# Side-chain replacements in a nanobody against a BTB domain-containing protein

The target is a BTB domain-containing protein from Pristionchus fissidentatus, possibly a single domain of it: MFYGDFQEKGKEEIELKDVSHEEFIELLYVIYPSYRPISMYTYRFIADLADRFQMKYAMDRVEEYLTRAWAVNTMQKLVVADEFRLDVLKMHCLQKYTSLKEIKALESLPEFKAFSHETKSAFCLRLLELIE

The starting binder is a nanobody of 115 residues: QVQLQESGGGLVQAGGSLRLSCAVSGITFSEASMYWYRQAPGKQRELVAIIFYDGITNYADSAKGRFTISRDNTKNTVYLQMDNLKPEDTAVYYCNADYRGKDYWGQGTQVTVSS

Structure prediction before any mutation:
């Protein structure tokens, strides 16, 4: 899916046709550690590409980054966790909300309204934990 | 021990502006979510604005587009900038901190908007 066919005449035949998904992923693994860490400016499009191309290792790197990222607020992390079903990140974020009032205050936010039923259910379970 | 002190209230003409401040002591302010509430005479206390510990904000419909909540963690202070004030904004405004599951309230500051 990520692969496109290129034809450039008179060159070393820069063609991506016949490159397997797995082979391209192996190339990306070699490239990524050598170039640039995930940042607050890149995590979103890397997650989108990792999802589109089924690049689990790249998505795992996004989840690891977001779990530790101080520069990304908790709601933005939850949006990514909801969209890409990152359960470790989702549970981590839910623990940041420590009161019933705090969670109720999220209800009117557009991001909260757009959450999946699974994520809204996780918030309900968090509320039950805080009531006790 | 925990203290929230509001200031900046007063009398203002309709269409005018006020900036409320709430200085907080006795907690780790950067971990608290901060709220502004208001209570008009004869009415129930209502939420006006929220700024979460991580800086995300939310507003009641009556405040959207006119009020801005902000925080300065170096001064342990939350602010409410109120623009284009209307007589119906007349109320006592209360600062509230949600810190580790506990609520702390200020004494309130009066805002009066004359027509």
């Amino acid at each position: 899916m990520f692969y496109g066919d290129f034809q450039e005449k008179g060159k070393e035949e820069i063609e991506l046709k016949d490159v397997s998904h797995e082979e391209f992923i192996e190339l990306l693994y070699v490239i990524y550690p050598s170039y640039r860490p995930i940042s607050m400016y890149t995590y979103r499009f890397i997650a989108d590409l990792a999802d589109r191309f089924q690049m689990k290792y790249a998505m795992d790197r996004v989840e690891e980054y977001l779990t530790r990222a101080w520069a990304v607020n908790t709601m933005q992390k939850l949006v990514v966790a909801d969209e890409f079903r990152l359960d470790v990140l989702k549970m981590h974020c839910l623990q940041k909300y420590t009161s019933l009032k705090e969670i109720k205050a999220l209800e009117s936010l557009p991001e909260f309204k757009a959450f999946s039923h699974e994520t809204k259910s996780a918030f309900c379970l968090r509320l039950l934990e805080l009531i006790e | 021990q925990v203290q929230l002190q509001e200031s900046g209230g007063g009398l203002v003409q309709a269409g005018g502006s006020l900036r409320l401040s709430c200085a907080v002591s006795g907690i780790t302010f950067s971990e608290a979510s901060m709220y502004w509430y208001r209570q008009a005479p004869g009415k129930q206390r209502e939420l006006v604005a929220i700024i979460f510990y991580d800086g995300i904000t939310n507003y009641a419909d009556s405040a959207k587009g006119r009020f801005t909540i902000s925080r300065d963690n170096t001064k342990n202070t939350v602010y409410l900038q109120m623009d284009n004030l209307k007589p119906e904004d007349t109320a006592v405004y209360y600062c509230n901190a949600d810190y580790r599951g506990k609520d702390y309230w200020g004494q309130g500051t009066q805002v009066t908007v004359s027509s």

The site on the target comprises Thr74, Lys96, Lys101, Glu102, Ala105, Leu106 and Ser108 in helices, and Asn73, Tyr97, Thr98, Ser99 and Leu109 in loops. The nanobody meets it with its binding loops, CDR1, CDR2 and CDR3, numbered here sequentially along the chain. All structures and binding outcomes are computed predictions, not measurements. Each variant carries replacements in the binder and is compared with the incumbent, the best design so far.

1. The interface after replacing phenylalanine 52 to tyrosine and asparagine 58 to tyrosine, both in CDR2, is predicted to be far less stable. In the incumbent, Phe52 lies against target Glu102, Ala105 and Leu106. Asn58 hydrogen-bonds to target Ser108 and the Ala105 backbone, and touches Leu109. The variant cannot be placed reliably, and either the added hydroxyl or the added ring may be responsible.

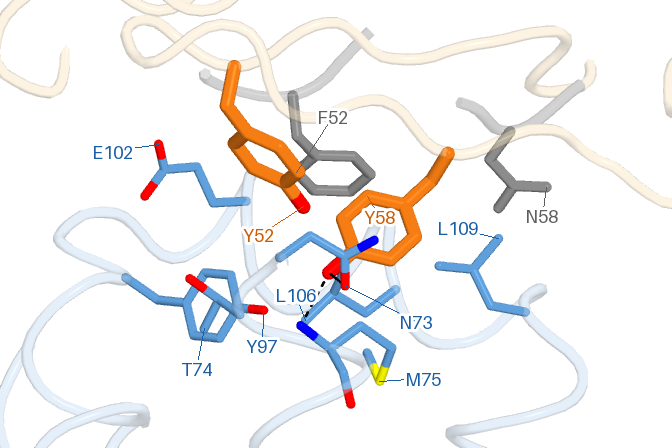
Tyrosines 52 and 58 near target Tyr97, Glu102, Leu106 and Leu109, with old side chains gray, new ones orange and target residues blue. The close-ups each come from a single predicted structure, whose polar contacts are dashed; the description keeps to bonds found in a majority of the models.

2. With phenylalanine 52 to isoleucine and asparagine 58 to serine in place, predicted binding falls. No dependable complex emerges. Isoleucine lacks the flat ring that covers target Leu106, and serine may be too short for the hydrogen bonds of Asn58, but their effects cannot be separated.

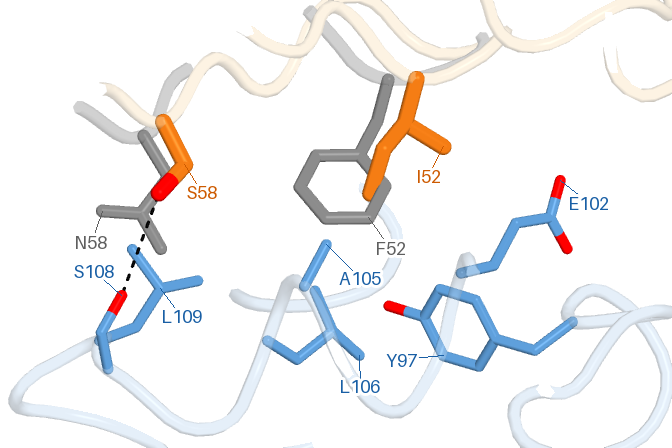
Isoleucine 52 and serine 58 near target Glu102, Ala105, Leu106 and Ser108.

3. Serine 33 to arginine in CDR1, with glycine 101 to glutamine in CDR3, computes as strongly negative for binding. Binder Ser33 hydrogen-bonds to target Glu102, while Gly101 grazes target Thr98 and Ser99. Arginine complements glutamate in charge, yet the variant's position is uncertain. Either larger residue may lack room.

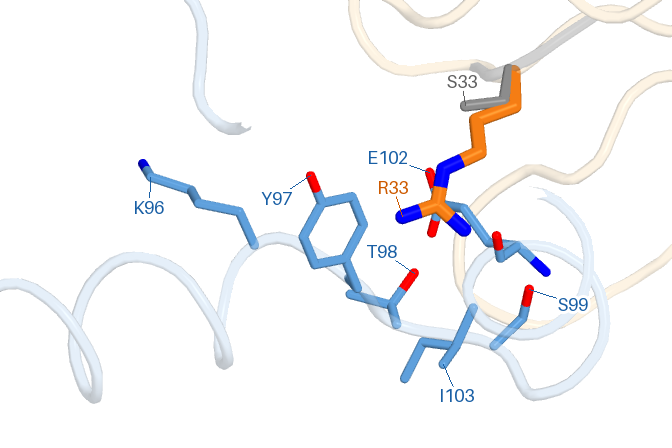
Serine 33 to arginine, laid onto the earlier pose, near target Tyr97, Ser99 and Glu102.

4. Relative to the incumbent, phenylalanine 52 to methionine with arginine 100 to threonine is expected to bind far worse. Binder Arg100, in CDR3, only brushes target Thr98. Exchanging the rigid, well-packed Phe52 ring for a flexible chain is therefore the likelier cause, though no trustworthy pose is available to check this.

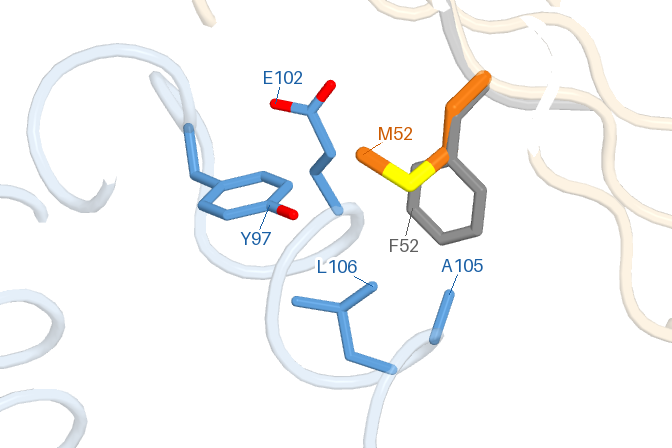
Phenylalanine 52 to methionine, laid onto the earlier pose, near target Tyr97, Glu102, Ala105 and Leu106.

5. The modelled interface after asparagine 58 to threonine is about as stable as before. Thr58 keeps the hydrogen bond to target Ser108 but gives up the Ala105 backbone bond and the Leu109 contact, which thus seem dispensable. The starting design remains the incumbent.

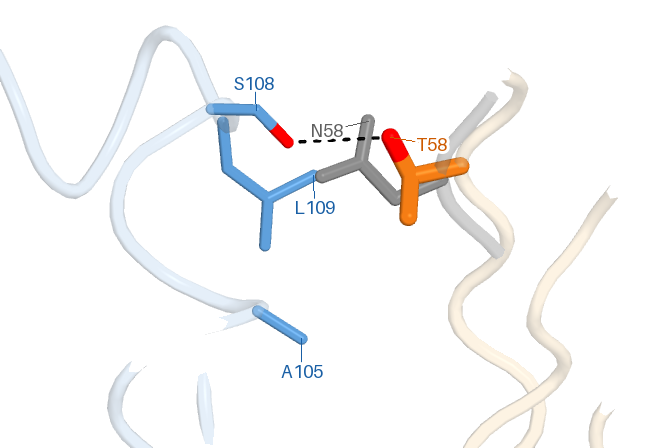
Asparagine 58 to threonine near target Ala105, Ser108 and Leu109.

6. With asparagine 58 to leucine and aspartate 103 to tyrosine in place, predicted binding falls sharply. Leucine cannot make the side-chain hydrogen bonds of Asn58, and tyrosine cannot keep the salt bridge from Asp103, in CDR3, to target Lys101. The complex is too uncertain to show which change matters.

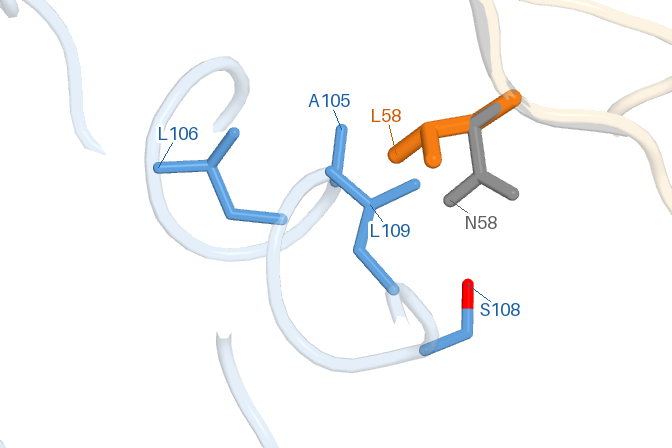
Asparagine 58 to leucine, laid onto the earlier pose, near target Ala105, Leu106, Ser108 and Leu109.

7. Tyrosine 53 to threonine in CDR2, with aspartate 98 to threonine in CDR3, computes as strongly unfavorable. Binder Tyr53 hydrogen-bonds to target Thr74 and rests against Lys96. Binder Asp98 hydrogen-bonds to target Ser99 and adjoins Lys101. The variant, which has no reliable pose, loses both a large ring and a negative charge.

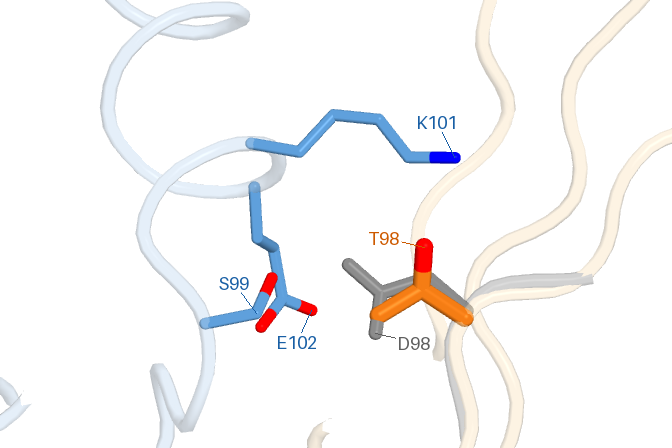
Aspartate 98 to threonine, laid onto the earlier pose, near target Ser99, Lys101 and Glu102.

8. Relative to the incumbent, aspartate 98 to serine alone is predicted to bind far worse. Binder Asp98 sits near the like charge of target Glu102, so removing it might seem helpful. Instead the binder no longer settles convincingly, suggesting that the carboxylate's interactions with target Ser99 and Lys101 outweigh the repulsion.

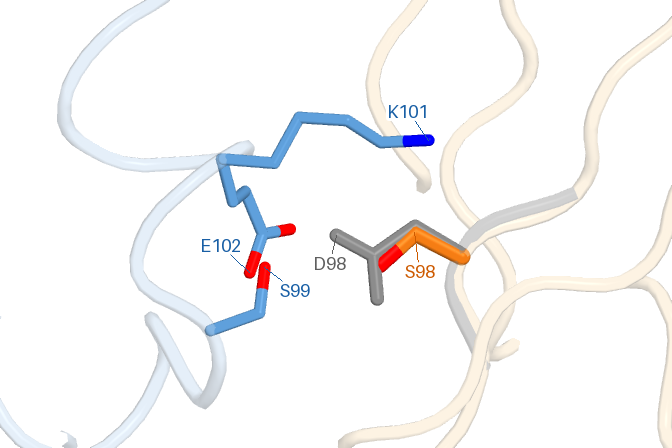
Aspartate 98 to serine, laid onto the earlier pose, near target Ser99, Lys101 and Glu102.

9. The interface after tyrosine 53 to tryptophan is predicted to be more stable. Trp53 forfeits the hydrogen bond to target Thr74 but keeps the Lys96 contact and reaches Tyr97 and Glu102. Binder Phe52 now meets target Tyr97 too. Broader aromatic packing appears to repay the lost bond, and this variant becomes the incumbent.

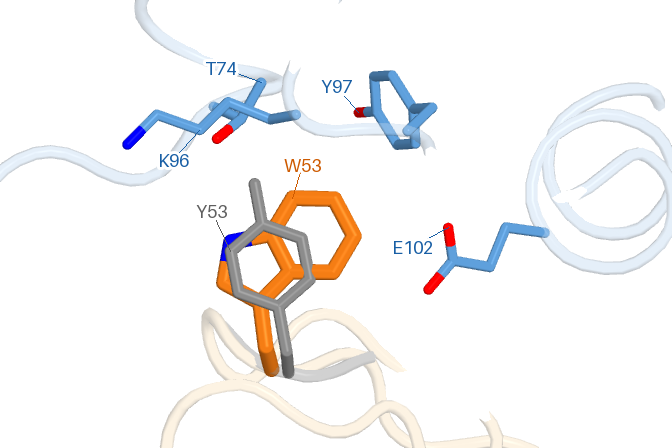
Tyrosine 53 to tryptophan near target Thr74, Lys96, Tyr97 and Glu102.

10. With aspartate 54 to glycine in place, computed binding drops steeply. In the incumbent, this CDR2 aspartate touches target Asn73 and hydrogen-bonds to both backbone and side chain of Thr74. Glycine yields no credible complex, probably because it removes this anchor and may also loosen the loop.

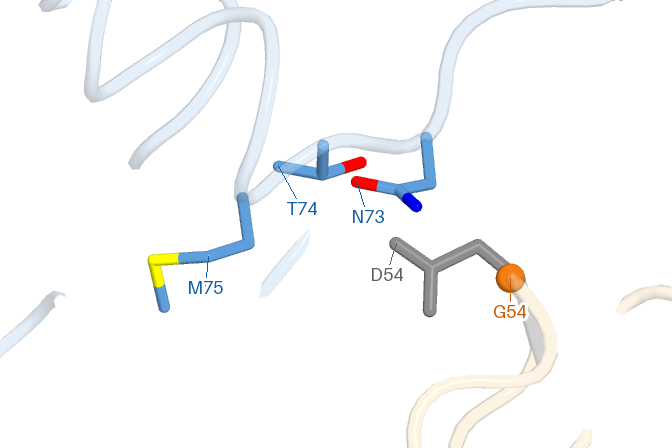
Aspartate 54 to glycine, laid onto the earlier pose, near target Asn73, Thr74 and Met75.

11. Isoleucine 56 to asparagine in CDR2, with aspartate 98 to valine, computes as strongly negative for binding and leaves the pose unresolved. Binder Ile56 lies against target Asn73. Valine offers neither charge nor a side-chain hydrogen bond to target Lys101 and Ser99. Given variant 8, losing Asp98 could suffice, so the effect at position 56 is unknown.

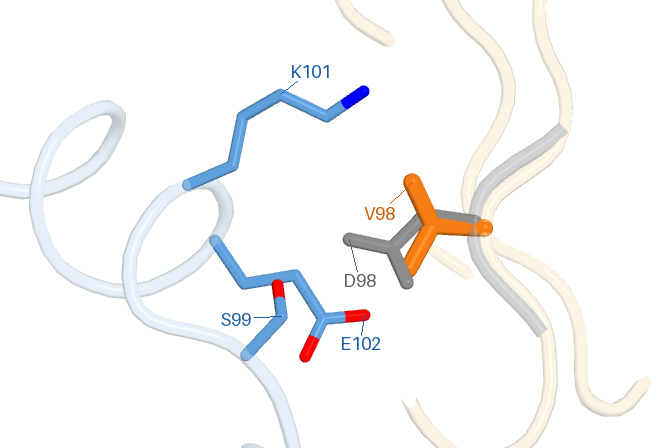
Aspartate 98 to valine, laid onto the earlier pose, near target Ser99, Lys101 and Glu102.

12. Relative to the incumbent, tyrosine 35 to arginine in CDR1 with glycine 101 to tryptophan is expected to bind far worse. Binder Tyr35 contacts target Lys101, which arginine may repel. Tryptophan may crowd target Thr98 and Ser99, which the glycine skims. Without a dependable structure, both explanations remain conjecture.

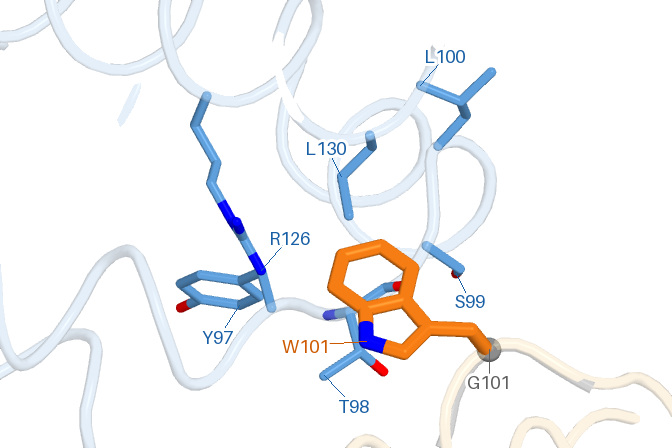
Glycine 101 to tryptophan, laid onto the earlier pose, near target Tyr97, Thr98, Ser99 and Leu100.

13. The modelled interface after tyrosine 35 to valine is more stable. Val35 scarcely reaches target Lys101, and binder Asp98 now forms a salt bridge with that lysine instead of merely lying against it. Binder Trp53 loses contact with target Glu102. The smaller side chain plausibly lets the charges pair, and the variant becomes the incumbent.

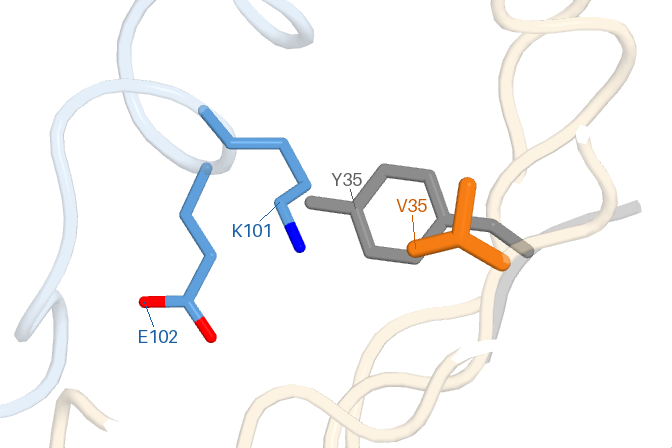
Tyrosine 35 to valine near target Lys101 and Glu102.

14. With phenylalanine 52 to histidine and aspartate 54 to threonine in place, predicted binding falls sharply, and no firm pose is found. Histidine brings a more polar ring to target Tyr97 and Leu106, while threonine removes the carboxylate that bonds to target Thr74. Either could account for the loss.

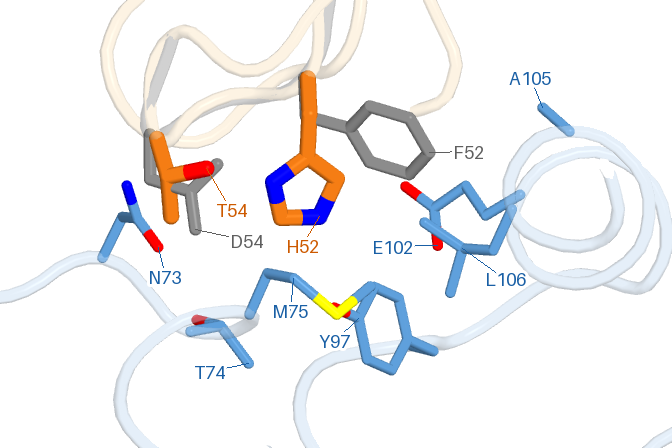
Histidine 52 and threonine 54, laid onto the earlier pose, near target Asn73, Thr74, Tyr97 and Leu106.

15. Phenylalanine 52 to glutamate computes as strongly unfavorable, with no reliable placement. The ring it replaces covers target Tyr97, Glu102, Ala105 and Leu106. A carboxylate would face both nonpolar surface and a like charge, which suggests that this patch prefers a hydrophobic ring.

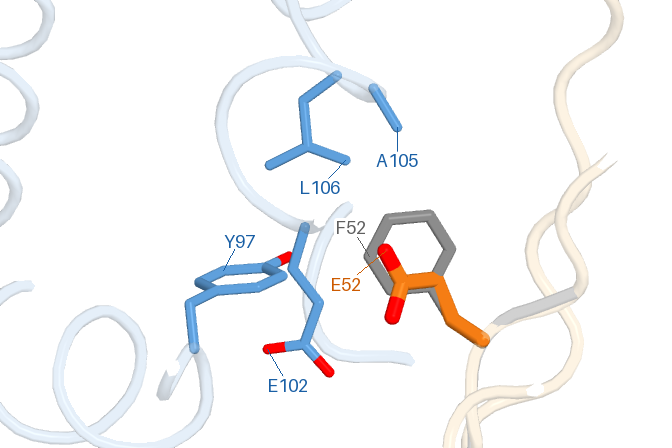
Phenylalanine 52 to glutamate, laid onto the earlier pose, near target Tyr97, Glu102, Ala105 and Leu106.

16. Relative to the incumbent, asparagine 58 to aspartate is predicted to bind far worse, and its pose is uncertain. Aspartate has nearly the same shape but cannot donate a hydrogen bond to the backbone of target Ala105. Threonine lost that bond harmlessly, so the likelier problem is a charge beside target Ala105 and Leu109.

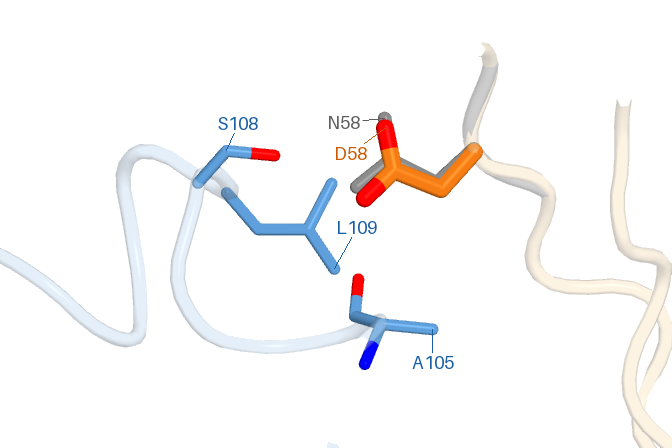
Asparagine 58 to aspartate, laid onto the earlier pose, near target Ala105, Ser108 and Leu109.

17. The interface after serine 33 to threonine and asparagine 58 to isoleucine is predicted to be more stable. Thr33 keeps the hydrogen bond and packing with target Glu102. Ile58 trades hydrogen bonds for nonpolar contact with target Ala105, Leu106 and Leu109. Binder Phe52 parts from target Ala105, and binder Asp98 no longer presses against target Glu102. The new hydrophobic packing may explain the gain, but neither replacement is tested alone. Both pass into the new incumbent.

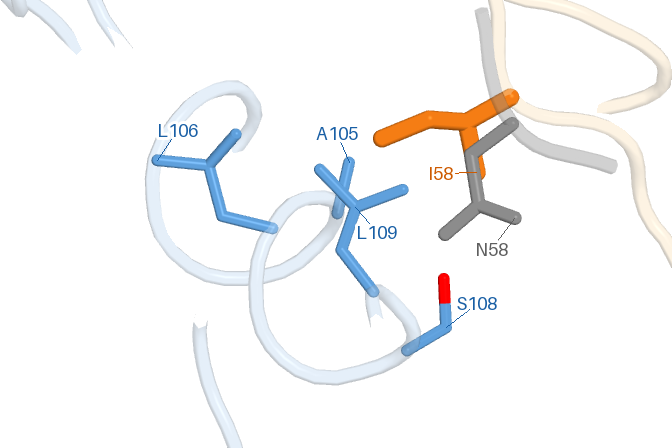
Asparagine 58 to isoleucine near target Ala105, Leu106, Ser108 and Leu109.

18. With threonine 33 to asparagine in place, computed binding drops steeply, and the binder cannot be positioned with confidence. Serine and threonine both hydrogen-bond to target Glu102 through a short hydroxyl-bearing side chain. Asparagine can also donate, but its longer amide may not fit the same geometry.

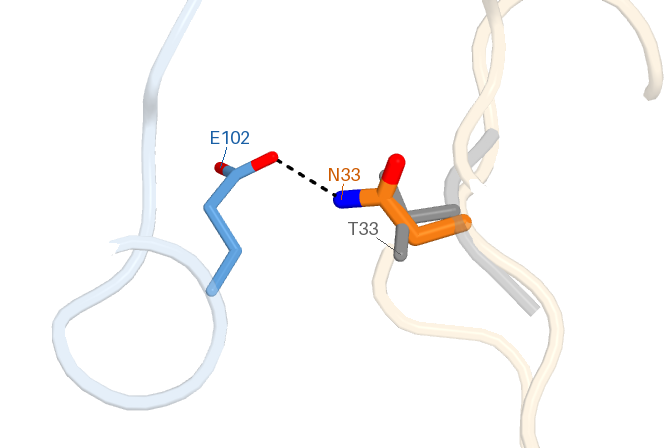
Threonine 33 to asparagine beside target Glu102.

The best design is variant 17, which carries Thr33, Val35, Trp53 and Ile58. Its interface is modelled with confidence, and it is predicted to bind far better than the starting nanobody.

Its sequence is: QVQLQESGGGLVQAGGSLRLSCAVSGITFSEATMVWYRQAPGKQRELVAIIFWDGITIYADSAKGRFTISRDNTKNTVYLQMDNLKPEDTAVYYCNADYRGKDYWGQGTQVTVSS

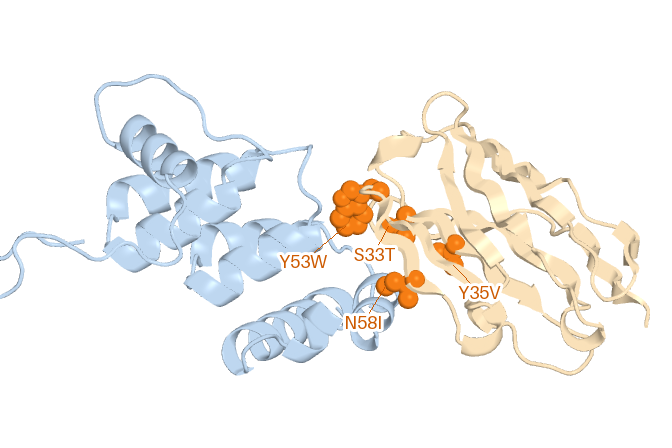
The whole final complex, with the target pale blue, the binder pale orange and side chains that differ from the start as orange spheres.

Against this target, the predictions favor a hydrophobic CDR2 surface. Binder Phe52 covers target Tyr97, Glu102 and Leu106, and tryptophan at 53 spans target Lys96 and Tyr97. Position 58 accepts asparagine or threonine, and in the best design an isoleucine there joins binder Ile50 at target Ala105 and reaches Leu106 and Leu109.

The predictions also favor specific polar partners around that surface. A small hydroxyl residue at binder position 33 serves target Glu102, and binder Asp54 holds target Thr74. Binder Asn96, Asp98 and Asp103 engage target Lys101, helped apparently by a compact valine at binder position 35. Binder Gly101 bonds through its backbone to target Thr98.

The models argue against negative charge at binder positions 52 and 58, asparagine at 33, and removal of the aspartates at 54 and 98. Variants that lose Asp103 or enlarge Gly101 also fare badly in prediction, although that evidence comes only from paired replacements.